# Fitting an antibody Fv to a BON domain-containing protein

An arginine projects from a helix in the middle of this binding site, offering both a positive charge and a long hydrocarbon stem for neighbours to lean on. It belongs to the target, a BON domain-containing protein from unclassified Bdellovibrionales, of which the sequence here may be a single domain. All structures and binding outcomes described below were computed, with none measured in the laboratory.

Target sequence: MKKTYTRLEINQMVRRNLQANCIDLTQVNYSSSLRTIRLYGRLVKNTGKDLVIKEIENIMRVLQAIPGIMDITFDLDNWNISAGSITPKGSKKKDEKKKEENAHKEPNTMPDDLE

Starting antibody Fv: VH: EVQLLESGGGLVQPGGSLRLSCAASGLTSRISDETWVRQAPGKGLEWVSGIFSPSGSTYYADSVKGRFTISRDNSKNTLYLQMNSLRAEDTAVYYCAKLVLGNGANFYWGQGTLVTVSS VL: DIQMTQSPSSLSASVGDRVTITCRSSQGIGFALAWYQQKPEKAPQSLIYAVSNLYSGVPSRFSGSGSGTDFTLTISNLQPEDFATYYCQQFFNPPFTFGGGTKVEIK

Modelled complex:
């Protein structure tokens, strides 16, 4: 018989995963249903350093392995995480800097194809 | 249900090269790790290399870094392991394994392909 | 790299026995632990994921427990088909290392 987790147990599993990855829990928030996890706020290490993409993938891998969890929604201030793409939002910049950066940013800085 | 079939194993001399393939069928478009795991005769399992989908990030065990390259051809749904500078200690059965994430973690295993490195 | 220490390396038991296999990680891995069963000359098969969650079709006599760094696989009411080698694996951080294996022999 498969174990059924409560929302509280799922939240504890999320917390344990973030702690094991040395994430600053004062800057990230999370909530869950029985099927989804939402991360919001800032995802940074206890040292204040940014994560690298592989560390974010490790967090995603383990959270998606929680029984019942079908999806993770990322609504982070410092990372863009969507269908197959993990990119930083830029350090220390605000929304107005994002708009200015978008208008100034060169479209020919092409990463590897995201498709 | 995911099915994995390895090919490309064989006998090769030390210092030689070999490319393994793993054809996959029945795949879903979920977050996954596609990996190679090897088992030397009479020994335990050793994780060799992996590639994370959809980002394409690659990972290697220290024992193979700089010699082995993992890659994927999405149009053929096939995982590859290019093995260069082969050594006797690389002799093993190589398994293709896929971890499909979502509602738990589903590990699928191929049947393995034998690589023998011998002069 | 995260070291996975599995014990015992082998054991012998009788049908109906309760056996326990332990797996210890060199650092905290939370719940990112899986167990596999491998029969002679066969590929490994998935048994348990996330410490305690049985895969579909795995008999309920198999159970897993533990957290942090210390994990156990328990087989209650050992059956003849349980003769196999068992491996733990952490999937917390690459390289996703395996334990050394535990060979279970039926007396």
């Amino acid at each position: 018989m498969k174990k059924t987790y409560t929302r509280l147990e799922i939240n504890q599993m999320v917390r344990r995963n973030l702690q094991a990855n040395c994430i600053d829990l004062t800057q990230v928030n999370y909530s869950s249903s029985l099927r989804t996890i939402r991360l919001y706020g800032r995802l940074v290490k206890n040292t204040g350093k940014d994560l690298v993409i592989k560390e974010i993938e490790n967090i995603m891998r383990v959270l998606q392995a929680i029984p019942g969890i079908m999806d993770i929604t990322f609504d982070l201030d410092n990372w863009n995480i969507s269908a197959g793409s993990i990119t930083p939002k830029g350090s220390k910049k605000k929304d107005e800097k994002k708009k200015e950066e978008n208008a100034h940013k060169e479209p020919n800085t092409m990463p590897d194809d995201l498709e | 249900e995911v099915q994995l079939l390895e090919s490309g194993g064989g006998l090769v001399q030390p210092g030689g090269s070999l490319r393994l393939s793993c054809a996959a069928s029945g795949l879903t478009s979920r977050i996954s790790d596609e990996t190679w795991v090897r088992q030397a005769p009479g020994k335990g399992l050793e994780w060799v290399s992996g590639i994370f989908s959809p980002s394409g990030s690659t990972y290697y065990a220290d024992s193979v870094k700089g010699r082995f390259t993992i890659s994927r051809d999405n149009s053929k749904n096939t995982l590859y392991l290019q093995m260069n500078s082969l050594r006797a200690e690389d002799t093993a059965v190589y398994y293709c394994a896929k971890l499909v994430l979502g509602n738990g973690a589903n590990f699928y295993w191929g049947q393995g392909t034998l690589v023998t490195v011998s002069s | 790299d995260i070291q996975m220490t599995q014990s015992p390396s082998s054991l012998s038991a009788s049908v109906g026995d309760r056996v326990t296999i332990t797996c210890r990680s060199s650092q905290g891995i939370g719940f990112a632990l899986a167990w596999y069963q491998q029969k002679p000359e066969k590929a490994p098969q998935s048994l348990i994921y996330a410490v305690s969650n049985l895969y579909s079709g795995v008999p309920s006599r198999f159970s897993g427990s533990g957290s942090g760094t210390d994990f156990t696989l328990t087989i209650s009411n050992l059956q003849p088909e349980d003769f196999a080698t068992y491996y733990c694996q952490q999937f917390f951080n690459p390289p996703f290392t395996f334990g050394g294996g535990t060979k279970v022999e039926i007396k």

Antibody residues carry the prefix H: for the heavy chain or L: for the light chain, and target residues carry none. Numbering runs sequentially along each chain rather than following an antibody scheme.

In the starting model, that arginine, R61, formed a salt bridge with H:D33 and lay against H:F52, H:L101 and L:F96. CDR-H2 hydrogen-bonded to nearby E57 and K54, while CDR-H3 ran along Q64 and the loop beyond it. On the light chain, L:F31 rested on a hydrophobic patch made of M13, V62 and I66. Each candidate was built on the working design, the best one up to that point, and compared with it.

## L:F31N, L:F92Y and L:N93D

With L:F31N in CDR-L1 and L:F92Y and L:N93D in CDR-L3, predicted affinity fell sharply. L:N31 hydrogen-bonded to N17 but left the hydrophobic patch that the phenylalanine had covered. L:Y92 lost the packing on A20 and N21, only grazing N21 and N58, and L:D93 traded a hydrogen bond to N58 for a salt bridge with K54.

The new polar contacts probably could not repay the lost packing, although the blame cannot be divided among the mutations. The starting Fv remained the working design.

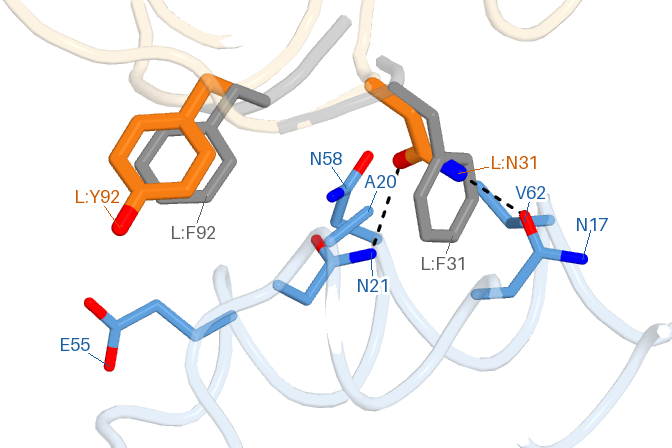
L:F31N and L:F92Y near target N17, A20, N21 and V62, with the old binder laid onto the new pose, old side chains gray, new ones orange and target residues blue. These views use one predicted model apiece and draw its polar contacts as dashes; the text follows the consensus of the predictions, so the two can differ.

## L:P94L

L:P94L, in CDR-L3, left predicted affinity about the same. The proline had only brushed N58 and R61, whereas the leucine lay against K54 and hydrogen-bonded to it through the backbone. Meanwhile H:T58 lost its own backbone bond to K54, and L:N53 stopped packing on P67. Gains and losses may have cancelled, and the mutation was not kept.

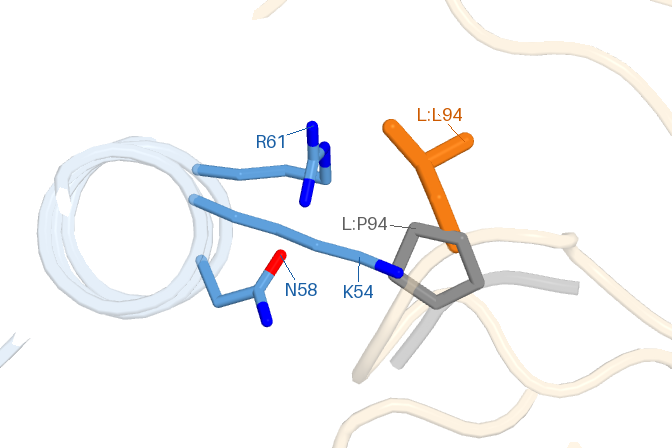
L:P94L with target K54, N58 and R61.

## H:F52K

The CDR-H2 mutation H:F52K was predicted to impair binding severely. The phenylalanine had packed against both E57 and R61, but the lysine retained only E57, without forming a salt bridge. The backbone bond between H:G102 and Q64 also disappeared.

Lysine might look like a good partner for a glutamate. Here, however, it probably placed a positive charge too near R61 while removing a flat surface that suited the arginine. The candidate was discarded.

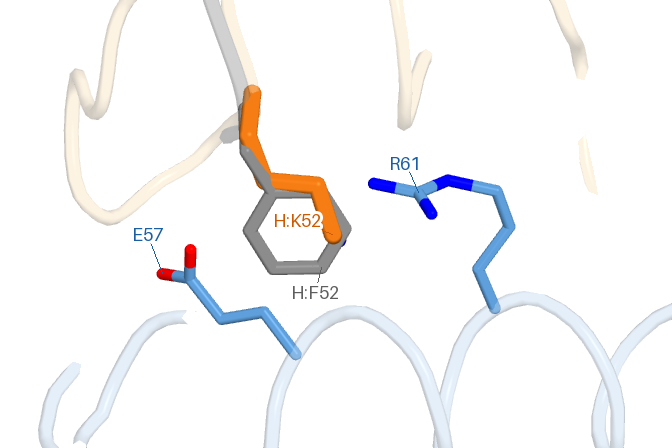
H:F52K with target E57 and R61.

## H:S55F

Predicted affinity rose with H:S55F, also in CDR-H2. The serine's hydrogen bond to E57 gave way to a ring packed against M60, G84, S85 and I86. H:F52 now reached M60 too, and H:L101 reached Q64.

Burying nonpolar surface between the helix and the neighbouring strand was probably worth more than the lost bond, especially as E57 still had H:S57 and H:Y59 as partners. This candidate became the working design.

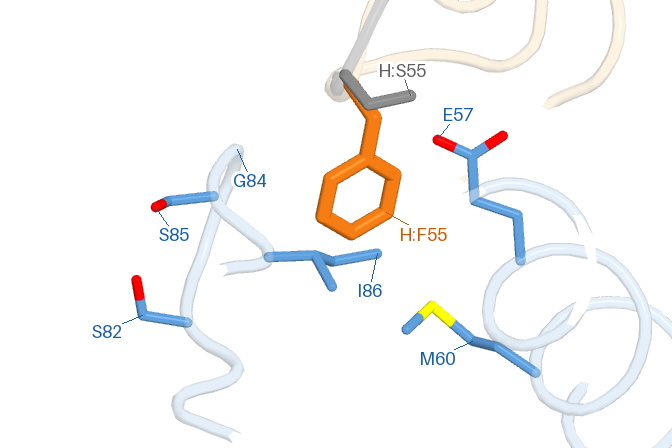
H:S55F with target E57, M60, G84, S85 and I86.

## H:G104N, L:F31E and L:Y55W

Together, H:G104N in CDR-H3, L:F31E in CDR-L1 and L:Y55W in CDR-L2 were expected to hurt binding. L:E31 formed a salt bridge with R16 at the expense of the hydrophobic patch. H:G104 had made a backbone bond with I66, whereas the asparagine made no lasting contact, and neighbouring H:G102 and H:N103 lost their bonds to Q64, G68 and I69. Neither residue at L:55 engaged the target steadily.

Glycine allows backbone shapes that other residues adopt less easily, so replacing it may have disturbed the loop. The uncovered patch is an equally plausible cause. None of these mutations was retained.

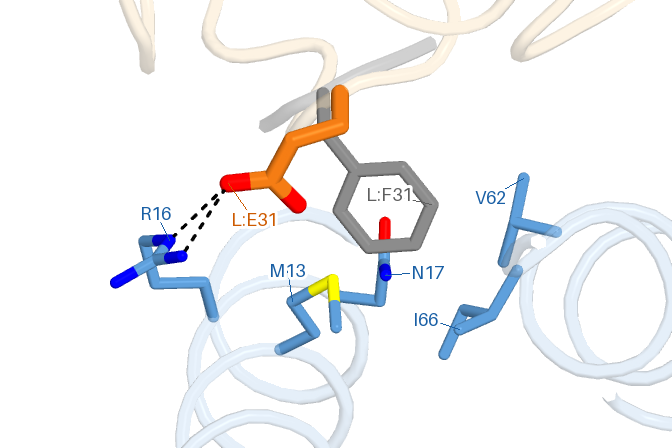
L:F31E with target M13, R16, N17, V62 and I66.

## H:F55S, H:N103D and L:P94M

Combining the reversion H:F55S with H:N103D in CDR-H3 and L:P94M produced no clear change in predicted affinity. H:S55 gave up the packing around M60 and regained its bond to E57. H:D103 preserved the asparagine's contacts with G68, I69 and M70 and turned its packing on K2 into a salt bridge. L:M94, unlike the proline, made a backbone bond to K54, while L:F31 moved off V62 and I66 toward R16 and N17.

Since H:F55 had been favoured on its own, the other mutations may have offset its removal, but neither was isolated. The working design kept H:F55.

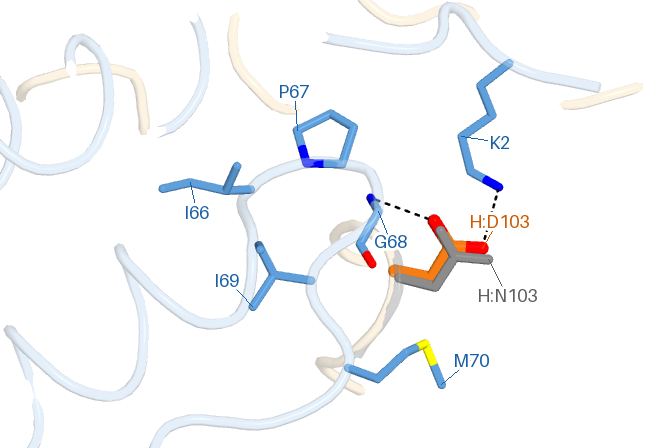
H:N103D with target K2, G68, I69 and M70.

## H:N103K

H:N103K was roughly neutral for predicted binding. The asparagine had packed on K2 and M70 and bonded to the backbone of G68 and I69, yet the lysine held no stable contact. H:G102 lost its bond to Q64 as well, while H:F55 picked up E57.

The contacts do not explain so little change, though they caution against assuming that every modelled hydrogen bond matters. H:N103 stayed.

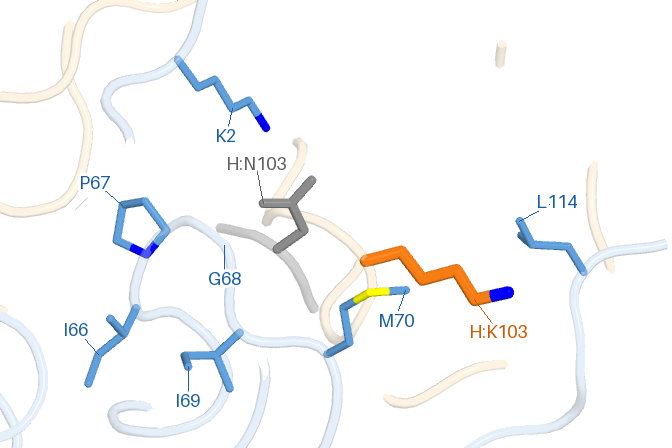
H:N103K with target K2, G68, I69 and M70.

## H:Y59L and L:L54F

Predicted affinity fell when H:Y59L in CDR-H2 was paired with L:L54F in CDR-L2. H:L59 still packed on K54 but had no hydroxyl to bond with E57. Nearby, H:D33 lost its packing on R61 and H:L101 left A65. L:54 remained marginal, skimming M1 before and K2 afterwards.

Losing the tyrosine is the likelier cause, given its closer involvement with the target, but this is an inference. The pair was dropped.

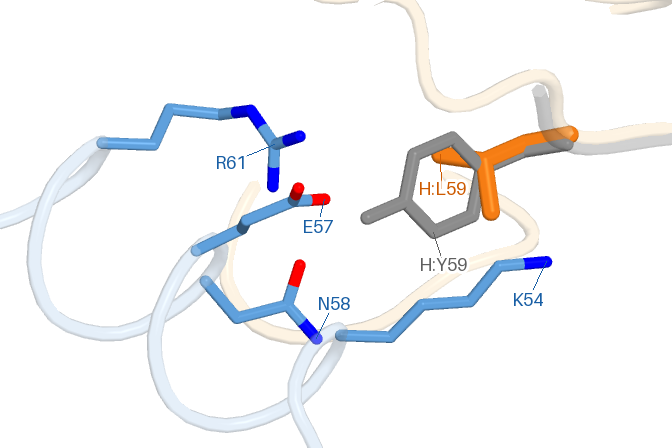
H:Y59L with target K54, E57, N58 and R61.

## H:S57Y, H:L101T and L:F31Y

A large fall in predicted affinity followed H:S57Y in CDR-H2, H:L101T in CDR-H3 and L:F31Y. H:Y57 replaced the serine's bond to E57 with packing on I53, E57 and I86 and a bond to the I86 backbone. The smaller H:T101 kept Q64 but lost R61 and A65, and L:Y31 left the hydrophobic patch for R16.

The whole pose shifted, bringing H:R30 into a salt bridge with D71. New contacts at the edge apparently did not compensate for looser central packing, though no single mutation can be blamed. The working design was unchanged.

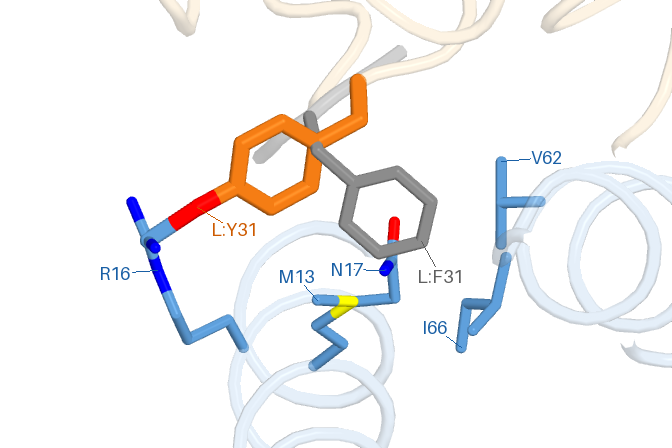
L:F31Y with target M13, R16, N17, V62 and I66.

## H:L101Y

H:L101Y made little difference to predicted affinity. Where the leucine had touched R61, Q64 and A65, the tyrosine packed on R61 alone. L:F31 exchanged M13 and V62 for A65, L:A32 left V62, and L:P94 gained R61. The position seemed to tolerate a ring, with some rearrangement but no net benefit, so the leucine stayed.

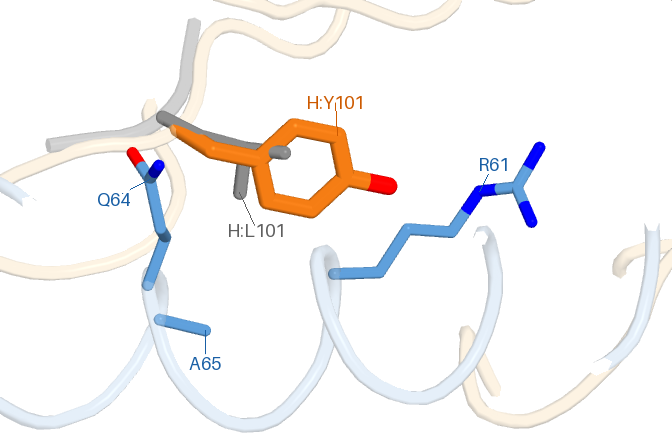
H:L101Y with target R61, Q64 and A65.

## H:L101W and L:F31W

The two tryptophans of H:L101W and L:F31W were predicted to improve binding. H:W101 kept the leucine's contacts with R61 and A65, though not Q64. L:W31 held the hydrophobic patch, extended onto R16, N17 and A65, and hydrogen-bonded to the M13 backbone. H:R30 and H:I31 also gained contacts, while L:A32 lost V62 and L:N93 lost its bond to N58.

Broader aromatic coverage is a reasonable explanation, but the credit belongs to the pair. Both were carried into the new working design.

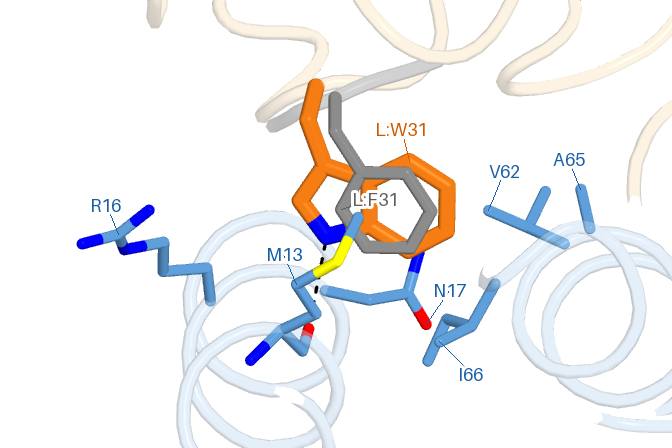
L:F31W with target M13, R16, N17, V62, A65 and I66.

## L:F92Y

Tested by itself, L:F92Y was expected to hurt binding. The ring moved from A20 and N21 to V62, and L:W31 lost its bond to M13 and its packing on R16 and A65. L:N93 recovered its bond to N58, and H:G104 gained a backbone bond with Q64.

Tyrosine had also lost the A20 contact in the first candidate, suggesting that the added hydroxyl fits poorly there. L:F92 was kept.

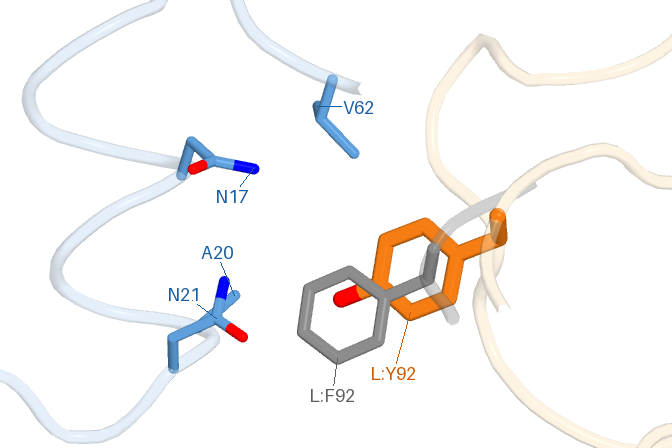
L:F92Y with target N17, A20, N21 and V62.

## H:W101F, L:W31F and L:N93S

Predicted affinity rose with H:W101F, L:W31F and L:N93S. H:F101 kept R61 but released A65. L:F31 covered M13, N17, V62 and I66, giving up the tryptophan's wider reach and hydrogen bond. L:S93 bonded to N58, which the asparagine had by then only been touching. L:A32 returned to V62, and L:P94 moved from R61 to K54, adding a backbone bond.

Smaller side chains may have let the light-chain loops settle closer, although their individual contributions are unknown. This candidate replaced the working design.

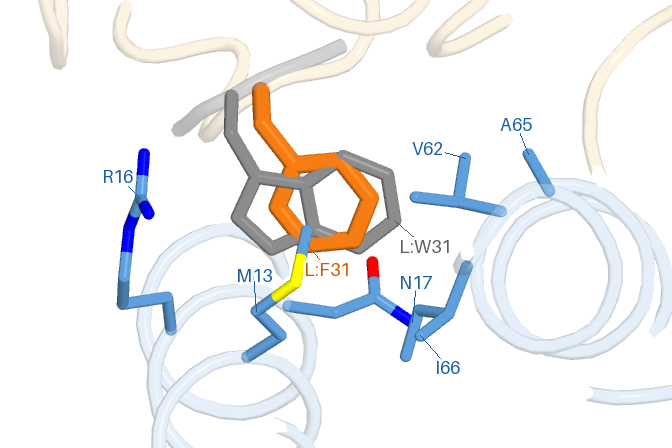
L:W31F with target M13, R16, N17, V62, A65 and I66.

## H:P54I and L:F31W

Adding H:P54I in CDR-H2 while restoring tryptophan with L:F31W was predicted to impair binding. The proline had rested on G84, whereas the isoleucine made only glancing contact with G84 and Q64. L:W31 kept the patch, exchanged N17 for R16 and bonded to the M13 backbone again. H:G102 and H:N103 lost their backbone bonds with Q64.

Proline may help to shape CDR-H2, and tryptophan at L:31 may depend on its surroundings, but the pair cannot separate these ideas. Neither mutation was adopted.

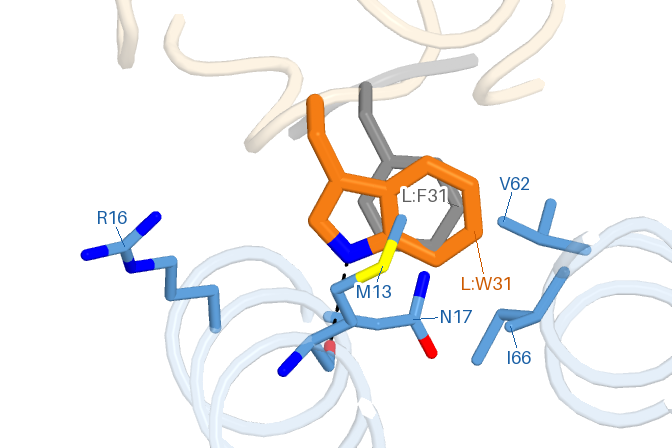
L:F31W with target M13, R16, N17, V62 and I66.

## H:F101Y

With H:F101Y, predicted affinity fell. The tyrosine retained R61 and added Q64, while H:N103 lost its backbone bond with Q64 and H:G104 gained one with A65.

These contacts offer no clear explanation. The hydroxyl may be awkward to accommodate, which would fit tyrosine having earlier only matched leucine. H:F101 remained.

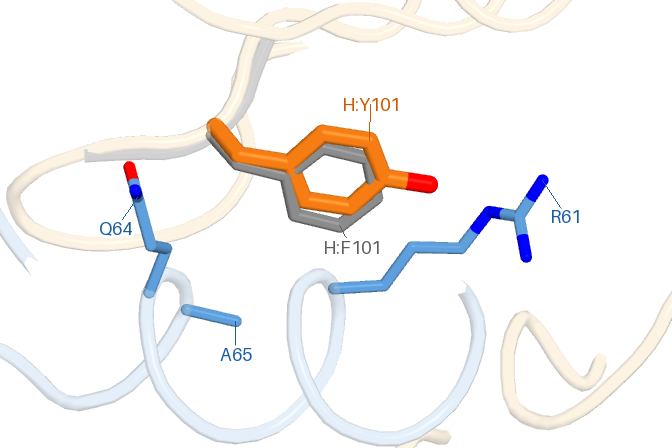
H:F101Y with target R61, Q64 and A65.

## The resulting design

The best design overall came from the candidate combining H:W101F, L:W31F and L:N93S. It differed from the start by H:S55F, H:L101F and L:N93S, was predicted to bind far better, and had a confidently modelled interface.

Final Fv: VH: EVQLLESGGGLVQPGGSLRLSCAASGLTSRISDETWVRQAPGKGLEWVSGIFSPFGSTYYADSVKGRFTISRDNSKNTLYLQMNSLRAEDTAVYYCAKLVFGNGANFYWGQGTLVTVSS VL: DIQMTQSPSSLSASVGDRVTITCRSSQGIGFALAWYQQKPEKAPQSLIYAVSNLYSGVPSRFSGSGSGTDFTLTISNLQPEDFATYYCQQFFSPPFTFGGGTKVEIK

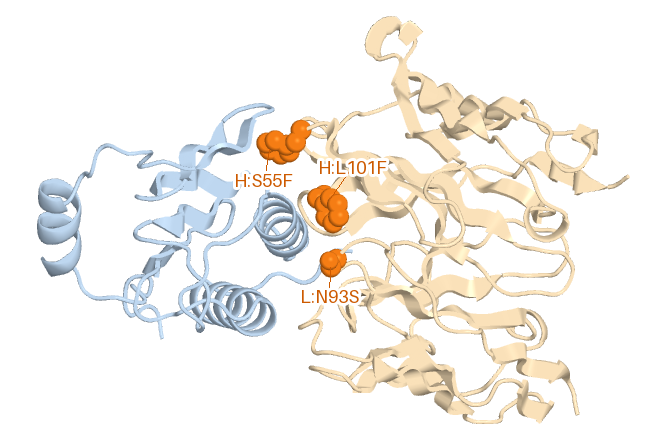
The final complex, with the target pale blue, the binder pale orange and the side chains that differ from the start shown as orange spheres.

## What this target wants from a binder

The predictions favour surrounding R61 with the rings of H:F52, H:F101 and L:F96, alongside the negative charge of H:D33, which was never varied. They also favour phenylalanine at H:55, against M60 and G84 to I86, and at L:92, against A20 and N21. The patch of M13, V62 and I66 appears to need a hydrophobic ring at L:31, where the best design had phenylalanine and tryptophan gave mixed results.

Polar partners in that design were H:S57 and H:Y59 for E57 and L:S93 for N58, with H:P54 and H:G104 possibly preserving loop shape. Those positions were changed only in combinations, so their roles are less certain. H:103 and L:94 tolerated substitution without a clear predicted gain.

The predictions argue against lysine at H:52, against tyrosine in place of phenylalanine at L:92 or H:101, and, more tentatively, against asparagine, glutamate or tyrosine at L:31. A new salt bridge or hydrogen bond at the rim was generally no substitute for well-fitted hydrophobic packing.